The target is gamma-aminobutyric acid receptor-associated protein-like 2, a eukaryotic member of the ATG8 family of autophagy proteins. The site spans strands, helices and loops, where hydrophobic side chains lie among charged, mostly basic ones.

Target sequence: MKWAFKEEHSLESRCQESSKIRSKYPDRIPVVVEKAPKSSIQDIDKRKFLVPSDLTVAQFMYIIRKRIQLPPEKAMFLFVNKVLPTTSSTMGAIYEEHKDEDGFLYIAYSGENTFGN

The binder is a nanobody with three binding loops, CDR1 to CDR3, and it starts as: QVQLQESGGGLVQPGGSLRLSCAASGFSFSSSLMSWVRQAPEKGLEWVSTIYEDGDEIYYKDSVKGRFTVSRDNAKNTLYLQMNSLKPEDAAQYYCARTFGRDDDPLDIDILLRGQGTQVTVSS

Predicted structure:
Amino acid sequence: MKWAFKEEHSLESRCQESSKIRSKYPDRIPVVVEKAPKSSIQDIDKRKFLVPSDLTVAQFMYIIRKRIQLPPEKAMFLFVNKVLPTTSSTMGAIYEEHKDEDGFLYIAYSGENTFGN
Amino acid sequence: QVQLQESGGGLVQPGGSLRLSCAASGFSFSSSLMSWVRQAPEKGLEWVSTIYEDGDEIYYKDSVKGRFTVSRDNAKNTLYLQMNSLKPEDAAQYYCARTFGRDDDPLDIDILLRGQGTQVTVSS
Repeated sequence: MKWAFKEEHSLESRCQESSKIRSKYPDRIPVVVEKAPKSSIQDIDKRKFLVPSDLTVAQFMYIIRKRIQLPPEKAMFLFVNKVLPTTSSTMGAIYEEHKDEDGFLYIAYSGENTFGN
Repeated sequence: QVQLQESGGGLVQPGGSLRLSCAASGFSFSSSLMSWVRQAPEKGLEWVSTIYEDGDEIYYKDSVKGRFTVSRDNAKNTLYLQMNSLKPEDAAQYYCARTFGRDDDPLDIDILLRGQGTQVTVSS
């Protein structure tokens, strides 16, 4: 996936930012959220979040739904490395397993339950 | 059990002072971004202040700057709001909130948990 955040910021800049955040706020994780390719779901108005590590994936999905004003009958799915994470997992556990080389966790959201498979 | 419990509200004359407290339990308070929000009758929620985990970054709504001071005591899991020079427009139900979002826009917060609130009334 092509991440707009990676295109707009150098690797060095991203590493510096994530390292600063993690050093100052070790119980929060830096997350980048972008819409999955070719999804018709609403755009999100912000991309970068500092997420508490004890937040579950399900709780984070709820926050994203509110931000895009998604009607309750419409489905939304989060993808980490093109797979659906277990919704009861904490964001901290997802971060440790799936963080990028730049120290950010990258999450795609979509109205479809498949990601390029 | 996750809880936020606000206290310290009351009736005060214009120009008076109140100190609000919020007791937190059931989550890591010292690792949490905390905010005060308020709601006047028949109005939406209004952001008042945000304080970061270590208390070194603090943001206020412009209309309360210089009059209100947010602080936290991480050893006691308690958030405070000192309100001085109170005005009739400050009358509202005040809520303590666990929040998150971007650190560069304190008005653009996501509320994870909110208490029941405490009423602040300013009488002329």

All structures and binding effects here come from computation, so measurements might tell a different story. Residues are numbered sequentially along each chain, not by an antibody scheme. Each variant is made from the baseline, the best design so far.

Problem: What does E53->L in the binder's CDR2 do?

Solution: It is predicted to weaken binding, so the baseline stays. Binder E53 forms a salt bridge with target R28 and rests against target Y25. Leucine cannot pair with arginine, which may explain the loss, but the variant's placement is too uncertain to show its contacts.

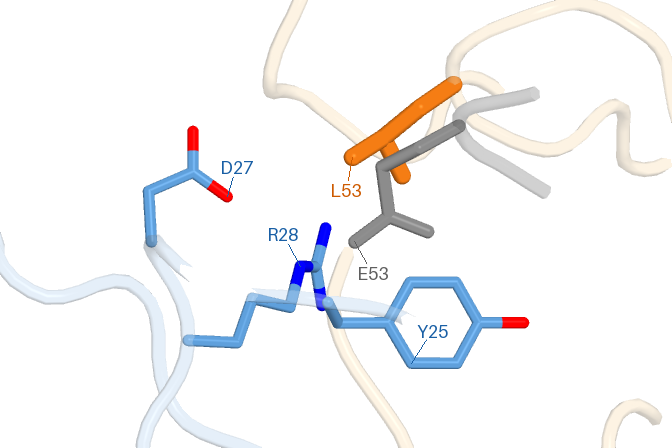
E53->L is shown near target Y25, D27 and R28, with the old side chain gray, the new one orange and target residues blue. The close-ups each come from a single predicted structure, whose polar contacts are dashed; the text follows the consensus of the predictions, so the two can differ.

Problem: How does R98->T in the binder's CDR3 fare?

Solution: It comes out far behind in the prediction and is dropped. Binder R98 makes a salt bridge with target D54, which short, neutral threonine cannot reproduce. That is a plausible cause, though no reliable bound structure emerges for this variant.

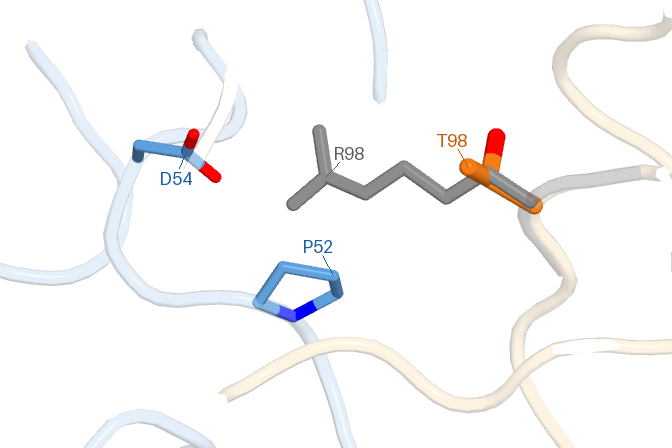
R98->T is shown near target P52 and D54, with the variant laid onto the earlier design's pose.

Problem: What follows from D56->E in the binder's CDR2?

Solution: Predicted binding is about the same, and D56 stays. Neither side chain holds a lasting contact with the target, so lengthening this acid by one carbon probably has little to act on.

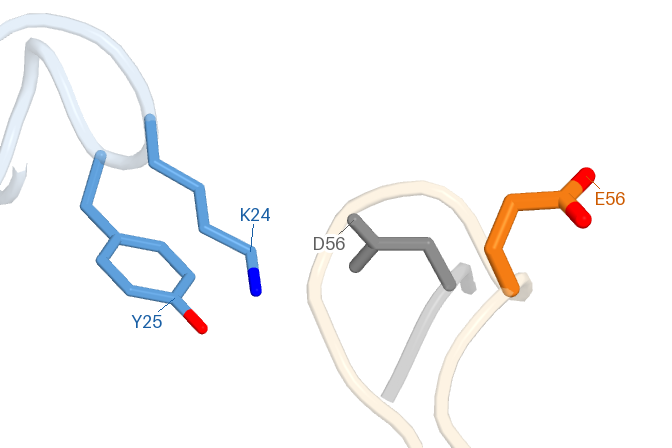
D56->E is shown with target K24 and Y25.

Problem: What happens when the binder's CDR2 takes both E53->F and D54->Y?

Solution: The pair is predicted to weaken binding greatly, and neither is kept. In the baseline, binder E53 contacts target Y25 and R28, while binder D54 only grazes target K24. Trading acids for aromatic rings plausibly suits this basic patch poorly. However, the variant cannot be placed with confidence, and the two effects cannot be separated.

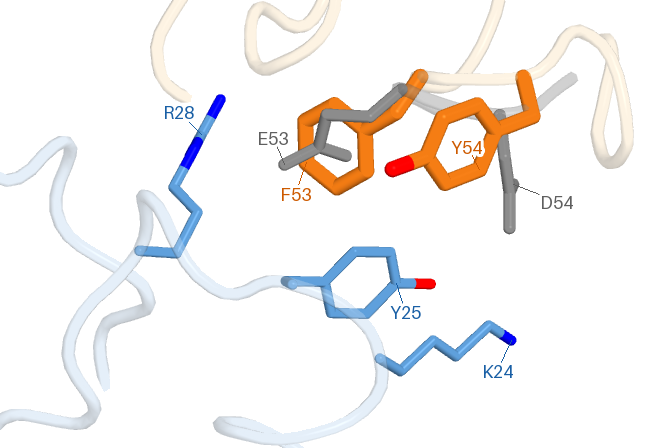
E53->F and D54->Y appear with target K24, Y25 and R28.

Problem: How does R102->N in the binder's CDR3 compare with the baseline?

Solution: It comes out ahead in the prediction and becomes the baseline. Binder R102 lies against target K46 and K48, positive beside positive, whereas neutral N102 rests on K46 alone. Binder D104 gains a salt bridge to target K48, and binder D110 gains one to target K46, suggesting that relieving repulsion lets the loop's acids engage.

Other shifts are mixed. Binder D108 is no longer close to the like-charged target D45, but binder D104 approaches target E17, and binder E53 stops leaning on target Y25.

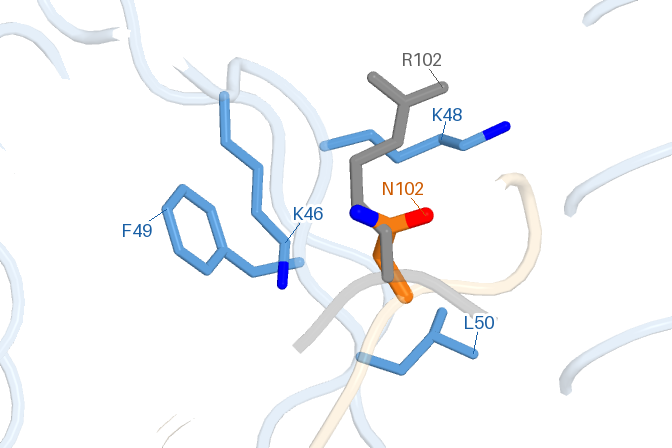
R102->N is shown with target K46, K48, F49 and L50.

Problem: What is the effect of D108->N in the binder's CDR3?

Solution: The prediction is essentially level, so D108 remains. Both residues make a backbone hydrogen bond to target K46, and the salt bridge with target R67 becomes a hydrogen bond. A neutral polar partner seems sufficient here.

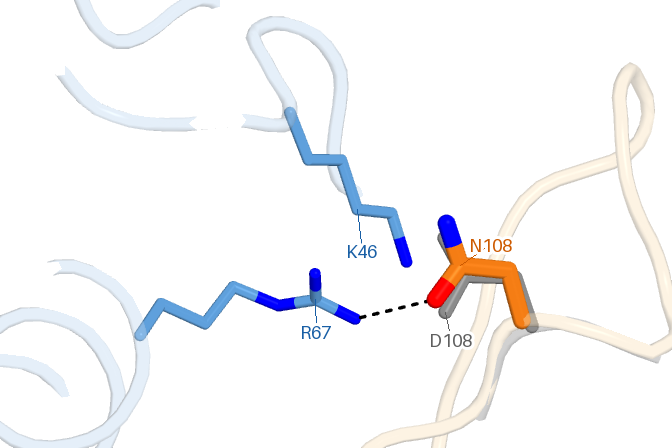
D108->N appears beside target K46 and R67.

Problem: How does the binder respond to L112->D in CDR3?

Solution: Binding is predicted to weaken, and L112 is retained. The leucine nestles against target P52, L55 and I63, while aspartate touches only L55. Binder F100 adds contacts with target L50 and L55, but these apparently do not offset putting a charge on a hydrophobic surface.

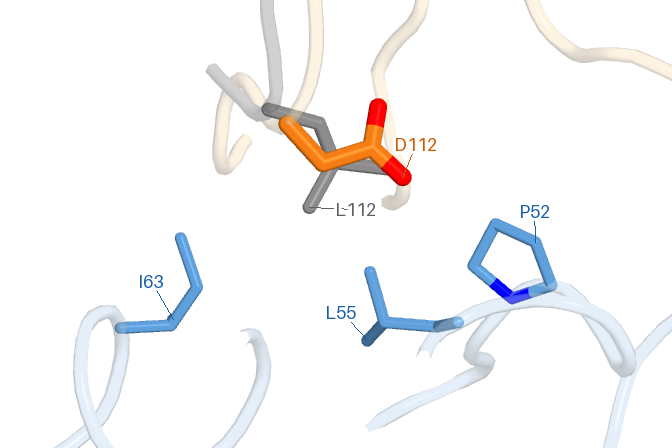
L112->D is shown with target P52, L55 and I63.

Problem: What does R98->Q in the binder's CDR3 do?

Solution: This variant falls behind in the prediction and is set aside. The arginine's salt bridge to target D54 disappears, and glutamine finds no stable contact. Together with the threonine result, this suggests that polarity alone cannot stand in for a long, positive side chain.

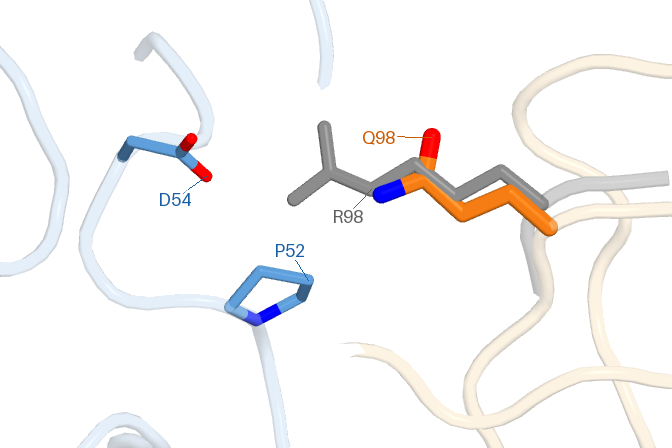
R98->Q appears with target P52 and D54.

Problem: Where does D110->E in the binder's CDR3 rank?

Solution: It is predicted to strengthen binding and joins R102->N in the baseline. Binder D110 forms salt bridges with target K46 and R67, whereas E110 pairs with K66 and R67. Both touch target I63. Binder D108 takes up the bridge to K46 and binder E53 regains target Y25, although binder L112 loses I63. The longer reach may spread the loop's acids better across these basic residues.

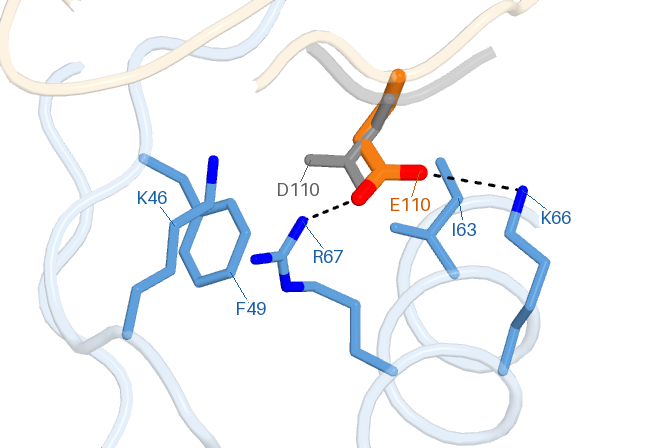
D110->E is shown with target K46, F49, I63, K66 and R67.

Problem: What comes of E57->D in the binder's CDR2?

Solution: It comes out behind in the prediction, so E57 stays. Both acids form a salt bridge with target K24, and binder N102 gains a contact with target F49. These contacts do not explain the decline.

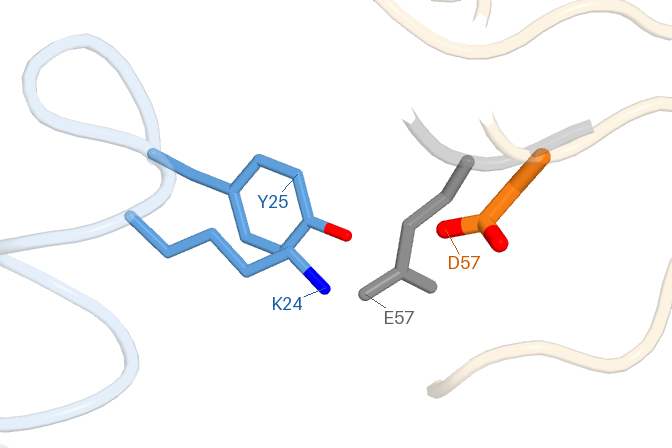
E57->D appears near target K24 and Y25.

Problem: How does the binder fare with Y52->D in CDR2 and L107->K in CDR3?

Solution: Together they are predicted to strengthen binding, and both enter the baseline. Binder Y52 lies against target Y25 and R28. D52 gives up R28 but still touches Y25 and adds a hydrogen bond to it. Binder position 107 has no persistent target contact before or after, and binder N102 loses its contact with target K46. The new hydrogen bond may help, but neither replacement is tested alone, so the gain belongs to the pair.

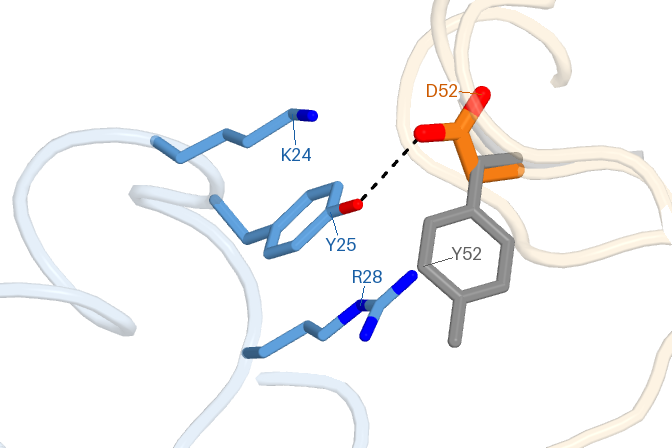
Y52->D is shown with target K24, Y25 and R28.

Problem: What happens with E53->A in the binder's CDR2?

Solution: Predicted binding weakens sharply, and the baseline stands. Alanine keeps neither the salt bridge to target R28 nor the contact with target Y25. Neighbouring binder D52 also loses its hold on Y25. Binder E57 gains a hydrogen bond to that tyrosine, and binder D103 is no longer near the like-charged target E17, but neither change appears to compensate. The glutamate probably anchors this stretch of CDR2, which fits the leucine and phenylalanine variants too.

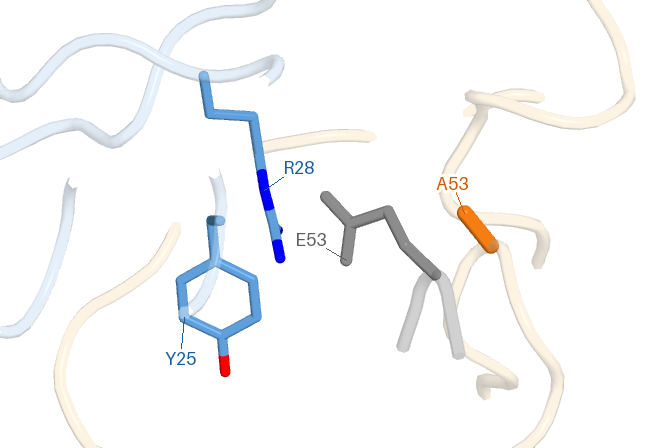
E53->A appears with target Y25 and R28.

Problem: What results from combining the binder replacements L33->D in CDR1 and D104->W in CDR3?

Solution: The variant lands far behind in the prediction and is not carried forward. Binder L33 only brushes target R28, while D33 forms a salt bridge with it. Binder W104 trades the aspartate's salt bridge to target K48 for a hydrogen bond to target E17 and packing against target P30, K48, F49, L50 and F104. Binder E57 and N102 gain contacts too, while binder E53 slips off target Y25.

The richer contacts do not account for the result. Losing the charge pair or burying polar groups may be costly, but neither replacement can be singled out.

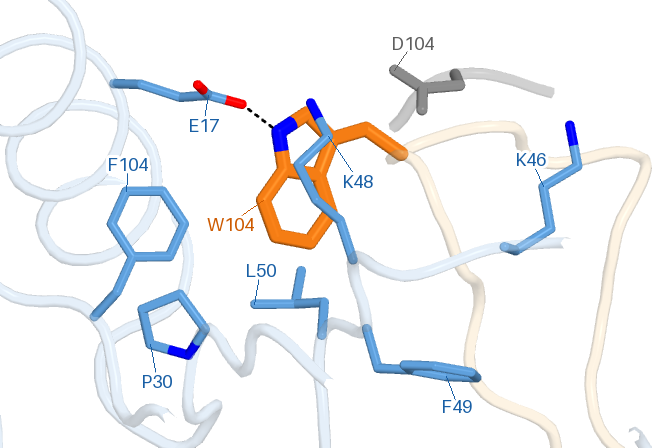
D104->W is shown with target E17, P30, K46, K48, F49, L50 and F104.

Problem: What does S31->G in the binder's CDR1 do?

Solution: It leaves predicted binding about unchanged, so S31 stays. Serine touches target D27 and hydrogen-bonds to it, whereas glycine hardly reaches it. That bond seems to add little, perhaps because water can serve the aspartate equally well.

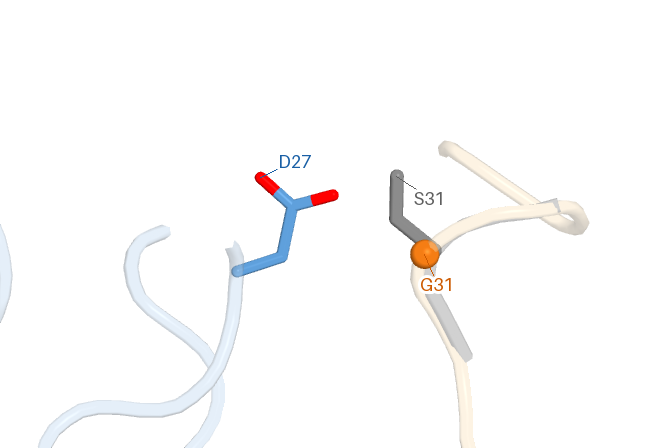
S31->G appears beside target D27.

Problem: How does D52->W in the binder's CDR2 compare?

Solution: It is predicted to weaken binding greatly, and D52 is kept. Tryptophan lies against target Y25 and R28, as the original tyrosine does, but lacks the aspartate's hydrogen bond to Y25. Binder D104 also loses its salt bridge with target K48. A bulky ring here may disturb how the nanobody sits.

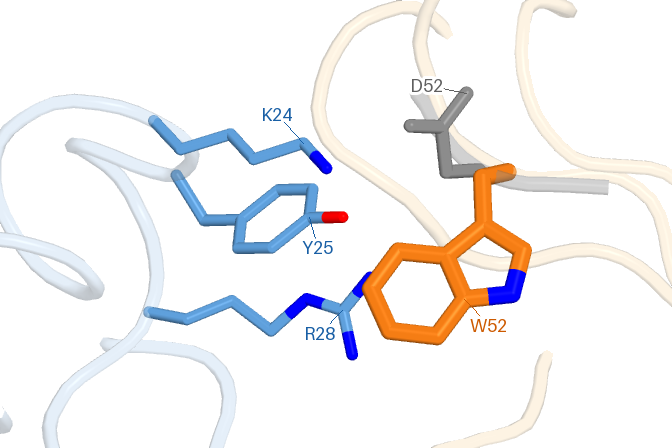
D52->W is shown with target K24, Y25 and R28.

Problem: What is the effect of S31->F in the binder's CDR1?

Solution: The variant roughly ties in the prediction, leaving the baseline as it is. Phenylalanine touches target D27 without the serine's hydrogen bond, and binder F100 gains a contact with target L55. As with glycine, the position appears tolerant.

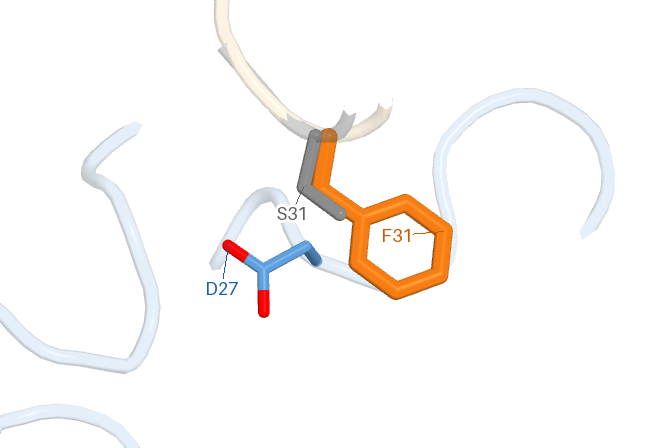
S31->F appears beside target D27.

The best design overall carries Y52->D, R102->N, L107->K and D110->E. It comes out far ahead of the start in the prediction, and its interface is modelled with confidence.

Final sequence: QVQLQESGGGLVQPGGSLRLSCAASGFSFSSSLMSWVRQAPEKGLEWVSTIDEDGDEIYYKDSVKGRFTVSRDNAKNTLYLQMNSLKPEDAAQYYCARTFGNDDDPKDIEILLRGQGTQVTVSS

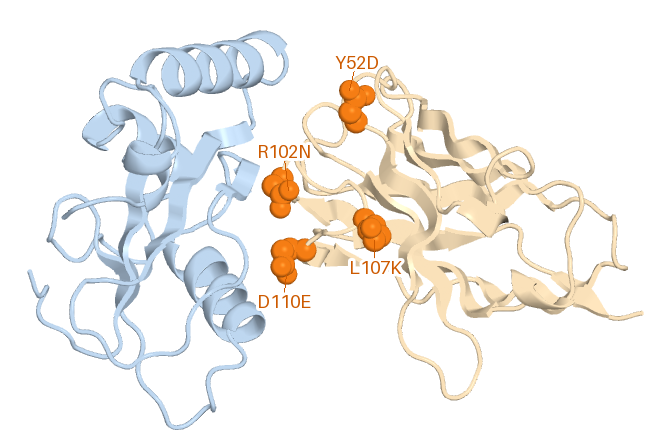
The whole final complex shows the target in pale blue, the binder in pale orange and the side chains that differ from the start as orange spheres.

Against this target, the predictions favor hydrophobic contacts surrounded by matched charges. Binder F100 sits against target F49, V51, P52, F60 and I63, and binder G101 makes a backbone-to-backbone hydrogen bond with target L50, though no variant tests either position. Nearby, hydrophobic binder L112 covers target P52 and L55.

The clearest preferences are for glutamate at binder 53, facing target R28, and arginine at binder 98, facing target D54. Glutamate is favored over aspartate at binder 57 and 110, which meet target K24 and R67 respectively. Binder D103 and D104 pair with target K48, and a small polar residue appears to suit binder 52. Binder 108 accepts an acid or an amide, while 31 and 56 tolerate the replacements tried.

The predictions argue against removing the charges at binder 53 and 98, placing arginine at 102 beside the target's lysines, putting an acid at 112, or installing tryptophan at 52. They favor complementary chemistry over simply adding contacts.